Client: A phenylalanine stands out in this site, its only aromatic residue. The target is a tail assembly chaperone from Lactobacillales, or possibly one domain of it.

The target reads: MSFNLTVGKKDIEIKFNYGLVFRLNKALETEQGADNGAGIVFSRLKSGDDSALHDIIKVISGKNTPDEAILNAVGEQAELLGEGDEGAGLDKLVNMMVEEIEKSGFFMRKLHIFKENVEKAKAQLKPAQKDEQAGLQAILDTLVNVH

The starting minibinder, 69 residues long, reads: QKDKKLDDEEYEAVKEILNFVVSLLKFYKKIGNIKKFRLMKSAFYYYKKQYGDQFPDIFKEGEKIIDSN

The two are predicted to dock like this:
């Protein structure tokens, strides 16, 4: 089930259909143009980076949406969800965004392929390469719900 | 030491992992998560040892993050 957010005078639907996943990848890719924006924003959310909310909402609402309207929308939704604890409300909003991503077969397909590549890389390490194993495992820990 | 040569599919997969690692280096440094930063640094230098000449711009970006305050 998707949810809505009011940004300025518009209600926007938070739903990770094919088009949004495509645009998110393109808009948030790294400087090297790796088409990895979806994976990056997911990892940021899973790591507790609430600024990823702004970046996702900007893609949904359009590049011409004022940043202040987006930040106000995030703050107002966090206040509503938190019922007097806006920090908890912000955590709820991050979790709702993660849940919408996890319901998206388009999004999760990209994450599954990446997760498999990291698992293969880790499996090639020797047992003595413990620091390297721990590094790749930390990546996999951000992907724990990716099957 | 022999450089490991990647085919086109392997190249794109490694590129994706490296960009992810560099992005997490940047994030964990920004928020001050020293433990996870060190874990990402270990992954970064593993890949640099394996593929250093094949992704010069990505490794340069990652080293800039690691060497900065």
């Amino acid at each position: 089930m998707s949810f809505n957010l009011t940004v300025g005078k518009k209600d926007i639907e938070i739903k990770f259909n094919y088009g949004l996943v495509f645009r998110l990848n393109k808009a948030l890719e790294t400087e090297q143009g790796a088409d990895n924006g979806a994976g990056i924003v997911f990892s940021r959310l899973k790591s507790g980076d609430d600024s990823a909310l702004h970046d996702i909402i900007k893609v949904i609402s359009g590049k011409n949406t004022p940043d202040e309207a987006i930040l106000n929308a995030v703050g107002e939704q966090a206040e509503l969800l938190g019922e007097g604890d806006e920090g908890a409300g912000l955590d709820k909003l991050v979790n709702m965004m993660v849940e919408e991503i996890e319901k998206s077969g388009f999004f999760m397909r990209k994450l599954h392929i990446f997760k498999e590549n990291v698992e293969k890389a880790k499996a090639q390490l020797k047992p003595a390469q413990k620091d390297e194993q721990a590094g790749l495992q930390a990546i996999l820990d951000t992907l724990v719900n990716v099957h | 030491q022999k450089d490991k040569k990647l085919d086109d599919e392997e190249y794109e997969a490694v590129k994706e992992i490296l960009n992810f690692v560099v992005s997490l280096l940047k994030f964990y440094k920004k928020i001050g998560n020293i433990k996870k930063f060190r874990l990402m640094k270990s992954a970064f230098y593993y890949y640099k040892k394996q593929y250093g000449d094949q992704f010069p711009d990505i490794f340069k970006e990652g080293e800039k993050i690691i060497d900065s305050n």

How do they meet?

Consultant: Structures and binding effects here are all computed from modelled interfaces, not measured. The binder's first helix sets Phe20 against that ring, target Phe114, and against target Gly39, Ile40, Ser43 and Ile139. Its second helix follows the target from Leu125 to Ile139, and its third approaches the loop at Glu31 and Gln32.

Client: Each round makes swaps in the running best binder. With Asn19Asp + Leu39Gly, would it hold the target more firmly?

Consultant: Yes, more firmly, by prediction, so both are kept. On helix one, Asp19 retains the asparagine's contacts with target Thr30 and Ala34. On helix two, Leu39 lay against target Ala134, whereas glycine just grazes Gly135 and Ala138. Less bulk may let that helix settle closer, but neither swap is tested alone.

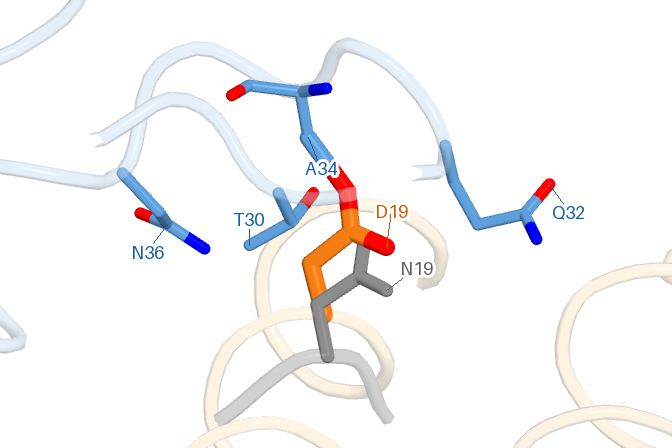
Asn19Asp beside Thr30, Gln32, Ala34 and Asn36, with the old side chain gray, the new one orange and target residues blue. Dashes in these pictures mark polar contacts in a single prediction; the text goes by what most predictions agree on, which may be fewer bonds.

Client: I'm curious whether Phe27His leaves the target bound more firmly than the running best does.

Consultant: No, far less firmly in the prediction. Phe27, late in helix one, rests on target Asp49, and with histidine the binder cannot be placed reliably. I infer that this spot needs a larger, less polar ring.

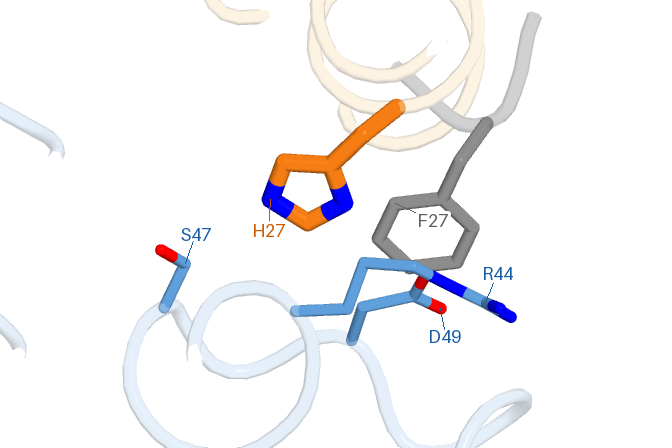
Phe27His near target Arg44, Ser47 and Asp49.

Client: Is Ser23Thr + Phe27His + Ile58Asn likely to make the binder stickier?

Consultant: No, likely less sticky. The original residues touch target Ile40, Asp49 and Gln32 respectively, while the variant's placement is uncertain. Histidine is the obvious suspect, since it hurts alone, although this drop is milder.

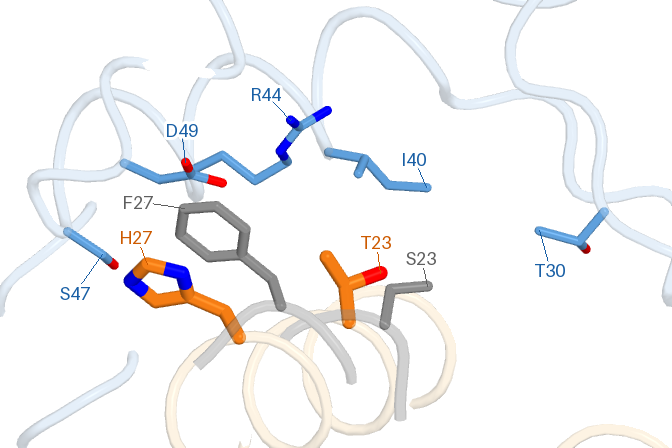
Phe27His and Ser23Thr near target Thr30, Ile40, Arg44, Ser47 and Asp49.

Client: Gly39Gln + Met40Trp + Tyr46Leu would impair recognition of the target. True?

Consultant: True, predicted recognition is badly impaired. On helix two, Gly39 and Met40 sit by target Ala138, with Met40 also reaching Ile139, and Tyr46 covers target Leu125, Glu132 and Leu136. No dependable arrangement emerges afterwards. Glutamine and tryptophan may crowd the opposing helix, but that is conjecture.

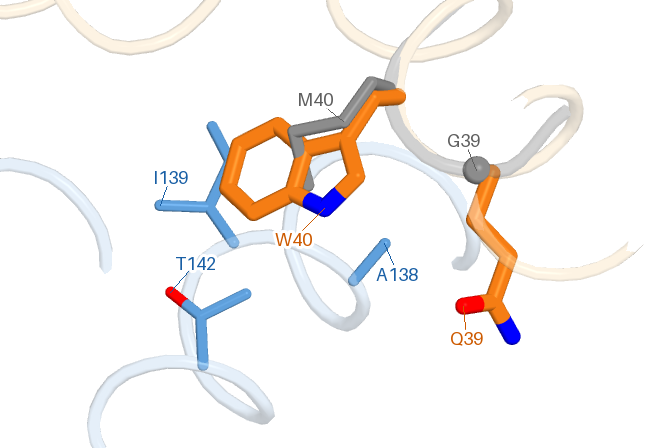
Met40Trp and Gly39Gln, overlaid on the earlier design's pose, near target Ala138, Ile139 and Thr142.

Client: Would Lys15Arg + Met40Leu give a firmer hold?

Consultant: Yes, a much firmer predicted hold, and both carry forward. Lys15 on helix one only brushes target Gln32, while arginine lies against Ala34. Leu40 trades methionine's contact with target Ile139 for Gly135, keeping Ala138. Binder Lys36 also gains a salt bridge to target Asp141. Compact leucine plausibly suits those small residues, though the credit cannot be divided.

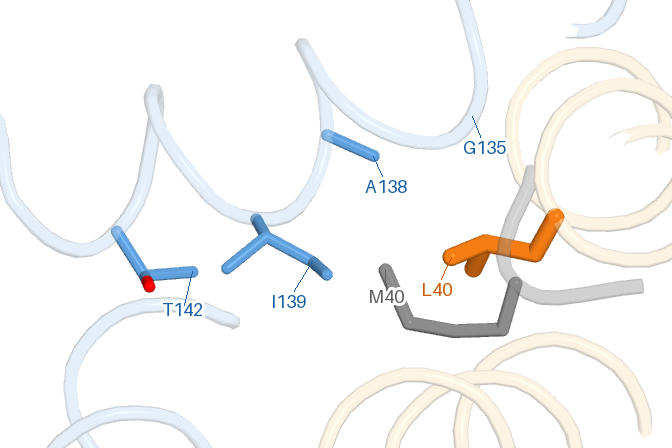
Met40Leu facing target Gly135, Ala138, Ile139 and Thr142.

Client: Does Leu24Phe + Ser42Leu leave the target more firmly bound?

Consultant: No, the modelled binding is far weaker. Position 24 on helix one moves from target Ile139 to Ser43 and Thr142. Position 42 on helix two keeps target Asp131 but loses Glu132. Binder Phe27 slips off target Ser47 and Gly48, and the Lys36 salt bridge goes. The added bulk may wedge the helices apart.

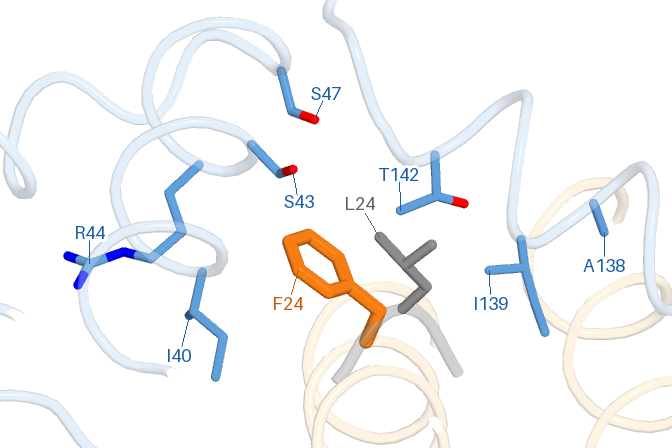
Leu24Phe among target Ile40, Ser43, Arg44, Ser47, Ile139 and Thr142.

Client: Is Glu16Asp likely to make it stickier?

Consultant: Yes, likely stickier, and it joins the running best. On helix one, aspartate keeps glutamate's contact with target Phe114 and adds a hydrogen bond to target Asn36, which binder Phe20 now touches too. The charge is unchanged, so the shorter reach probably positions the carboxylate better.

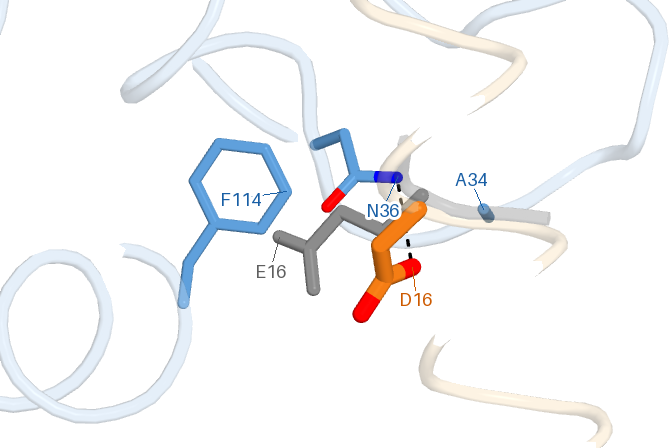
Glu16Asp beside target Ala34, Asn36 and Phe114.

Client: Glu12Lys + Tyr46Arg would impair recognition. True?

Consultant: True, and severely, the prediction says. Position 12 on helix one makes no lasting contact either way, and Arg46 meets target Leu125 and Glu132 as tyrosine did. Binder Arg15, however, leaves target Gln32 and Ala34 for a salt bridge with Glu31. These contacts don't explain so large a loss.

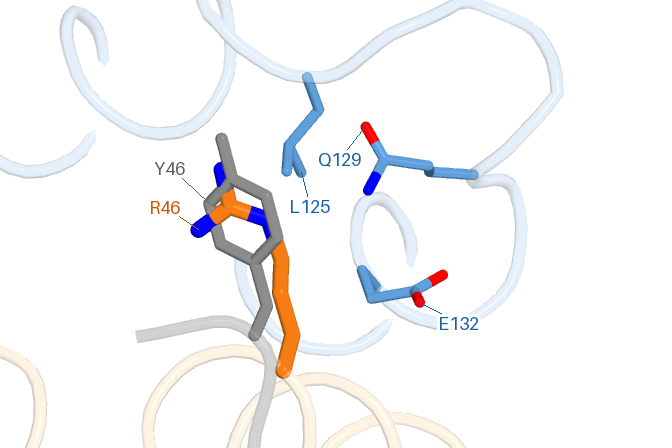
Tyr46Arg near target Leu125, Gln129 and Glu132.

Client: With Tyr28Leu + Glu61Trp, would the binder hold on more firmly?

Consultant: No, it is expected to hold far less firmly. Tyr28 on helix one hydrogen-bonds to target Ser47, whereas leucine has no hydroxyl and finds no stable partner. On helix three, Glu61 skims target Glu31 and tryptophan leans on Thr30. That new packing apparently cannot offset what is lost.

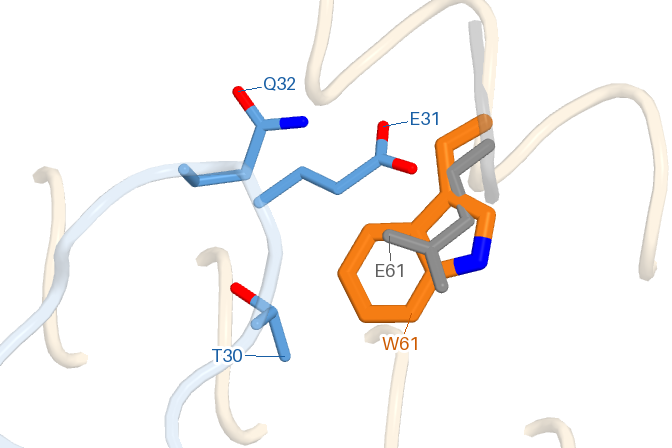
Glu61Trp beside target Thr30, Glu31 and Gln32.

Client: I wonder whether Arg15Met + Leu24Met binds more firmly than the running best.

Consultant: No, much less firmly, as computed. Met15 gives up arginine's contacts with target Gln32 and Ala34. Met24 shifts from target Ile139 to Ser43 and Thr142, just as phenylalanine did. That repetition suggests leucine's shape fits best here, though both replacements come with another swap.

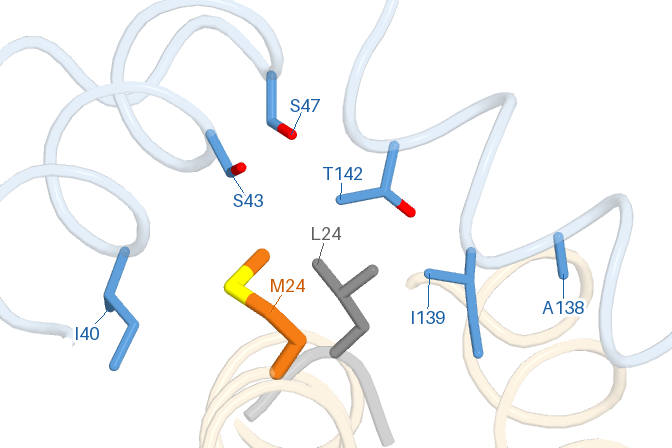
Leu24Met among target Ile40, Ser43, Ser47, Ala138, Ile139 and Thr142.

Client: Is Ser42Lys + Phe55Tyr likely to add stickiness?

Consultant: No, it is likely less sticky. Lys42 forms a salt bridge with target Asp131 but loses serine's contact with Glu132. In a binder loop, Tyr55 drops phenylalanine's faint touch on target Gln32. The whole binder shifts, perhaps to accommodate the long lysine, so an attractive charge pair need not pay off.

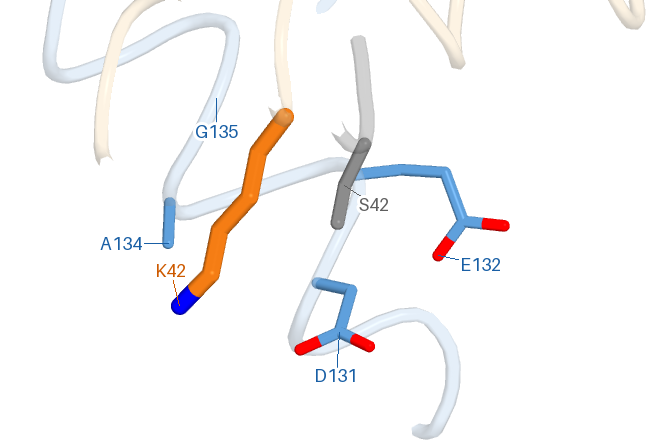
Ser42Lys near target Asp131, Glu132, Ala134 and Gly135.

Client: Tyr28Leu on its own would impair recognition. True?

Consultant: True, predicted recognition falls sharply. The hydrogen bond to target Ser47 disappears, and farther along the helix, binder Asp16 and Phe20 lose their side-chain hold on target Asn36. Tyrosine seems to anchor the helix, and this swap alone could account for the loss seen alongside Glu61Trp.

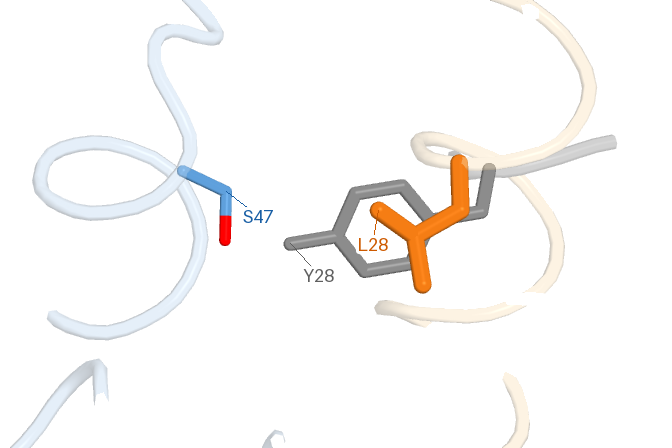
Tyr28Leu opposite target Ser47.

Client: Would Ile17Trp + Phe20His + Tyr46Leu tighten the hold?

Consultant: No, the predicted hold is far looser. Ile17 on helix one rests on target Val118, Phe20 fills the patch around target Ile40, Phe114 and Ile139, and Tyr46 meets target Leu125 and Glu132. The variant has no trustworthy placement. Polar histidine in a greasy patch and an oversized tryptophan are plausible causes, neither isolated.

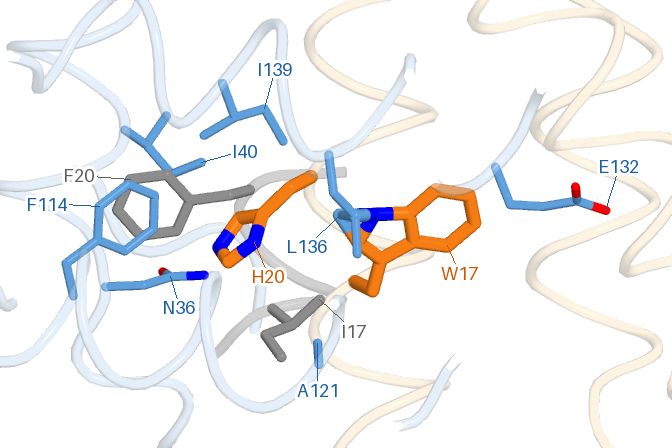
Phe20His and Ile17Trp near target Asn36, Ile40, Phe114, Ala121, Leu136 and Ile139.

Client: Does Lys30Arg + Asp57Glu leave the target bound more firmly?

Consultant: No, about as firmly by prediction, so neither is adopted. On helix one, Arg30 makes a salt bridge to target Asp49, where lysine had no regular partner. On helix three, Asp57 grazes target Gln32, but glutamate approaches the like-charged Glu31. Attraction and repulsion may cancel.

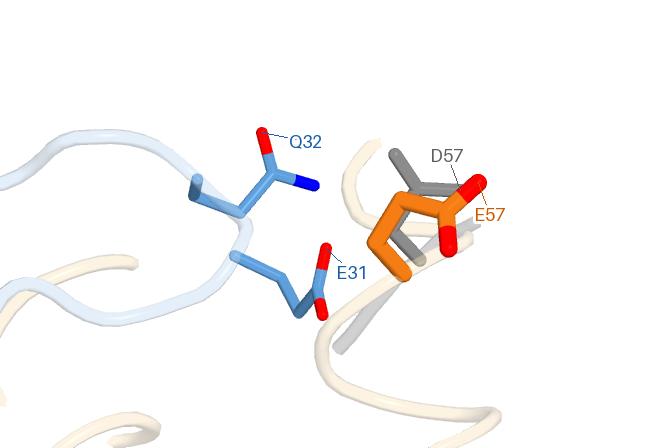
Asp57Glu beside target Glu31 and Gln32.

Client: Is Phe20Val + Ser23Ala + Tyr46Arg likely to make the binder stickier?

Consultant: Yes, likely stickier, and all three stay. Val20 releases target Asn36 and Ser43 but keeps Gly39, Ile40, Phe114 and Ile139. Ala23 touches target Arg44, where serine touched Ile40, and Arg46 retains target Leu125 and Glu132. Binder Arg15 gains a hydrogen bond to the target's Gly33 backbone. Small nonpolar side chains may seat helix one better. Arg46 also appears in a losing pair, so its contribution is unclear.

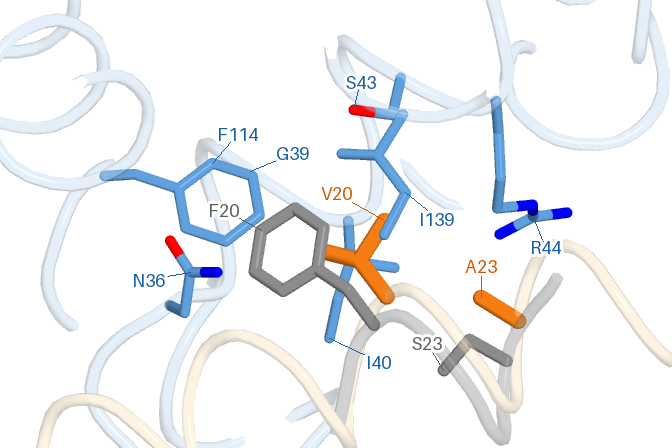
Phe20Val and Ser23Ala among target Gly39, Ile40, Ser43, Arg44, Phe114 and Ile139.

Client: Arg15Ile + Arg46Asn would impair recognition. True?

Consultant: Not true; predicted recognition stays about steady, and the running best stands. Ile15 loses the bond to target Gly33, but keeps Ala34 and adds Glu31. Asn46 exchanges target Leu125 for a hydrogen bond to Gln129, still touching Glu132. Neither arginine seems indispensable when other contacts replace its own.

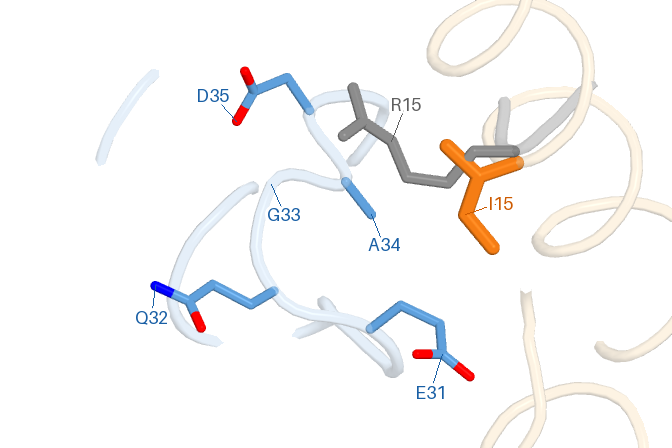
Arg15Ile along target Glu31, Gln32, Gly33, Ala34 and Asp35.

Client: With Arg15Leu + Asp19Pro, would the hold be firmer?

Consultant: No, it is predicted to weaken. Leu15 lies on target Gln32 and Ala34 without the Gly33 bond. Pro19 keeps target Ile40 and adds Thr30, yet binder Val20 loses target Gly39. Proline lacks the backbone hydrogen a helix uses, so it may distort helix one.

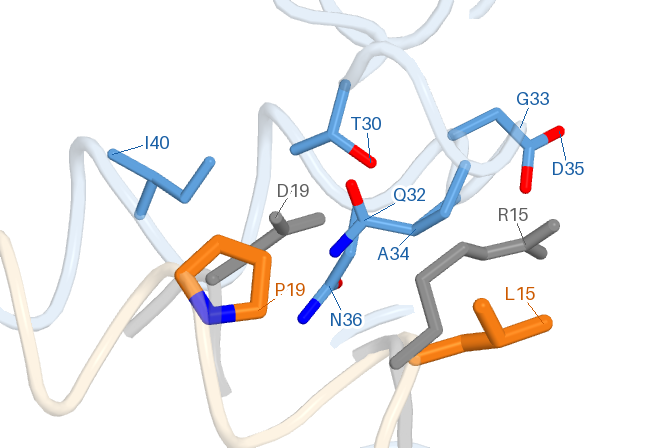
Arg15Leu and Asp19Pro near target Thr30, Gln32, Gly33, Ala34 and Ile40.

Client: Does Ser42Ala bind more firmly than the running best?

Consultant: No, just about as firmly in the model, so serine remains. Alanine touches the same target residues, Asp131 and Glu132, though binder Asp57 and Ile58 leave target Thr30. Given the results with leucine and lysine, small size probably matters more than the hydroxyl.

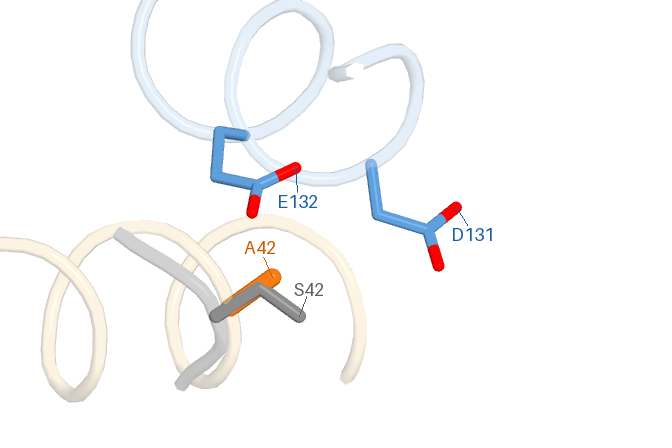
Ser42Ala beside target Asp131 and Glu132.

Client: Which design comes out best overall?

Consultant: The one carrying Lys15Arg + Glu16Asp + Asn19Asp + Phe20Val + Ser23Ala + Leu39Gly + Met40Leu + Tyr46Arg. It is predicted to bind far better than the start, with a confidently modelled interface.

It reads: QKDKKLDDEEYEAVRDILDVVVALLKFYKKIGNIKKFRGLKSAFYRYKKQYGDQFPDIFKEGEKIIDSN

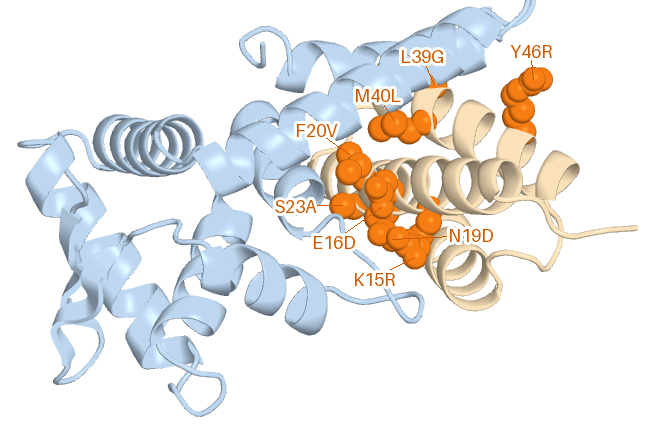
The final complex, with the target pale blue, the binder pale orange and side chains that differ from the start as orange spheres.

Client: So what does this target want from a binder?

Consultant: The predictions favor a nonpolar face on helix one: binder Ile17 on target Val118, Val20 against target Ile40, Phe114 and Ile139, and Ala23 and Leu24 by target Arg44. Single swaps give the clearest support for binder Phe27 near target Asp49, Tyr28 hydrogen-bonded to target Ser47, and short Asp16 beside target Asn36.

On helix two, they favor compact side chains: glycine at 39, leucine at 40 against target Gly135 and Ile139, and serine or alanine at 42. Binder positions 15 and 46 allow more variety, apparently provided they keep touching target Ala34 and Glu132 respectively.

They argue most clearly against histidine at 27 and leucine at 28. With less certainty, because those swaps come in groups, avoid histidine at 20, proline at 19, and extra bulk at 17, 24, 39, 40 or 42. A new salt bridge is no guarantee of better predicted binding.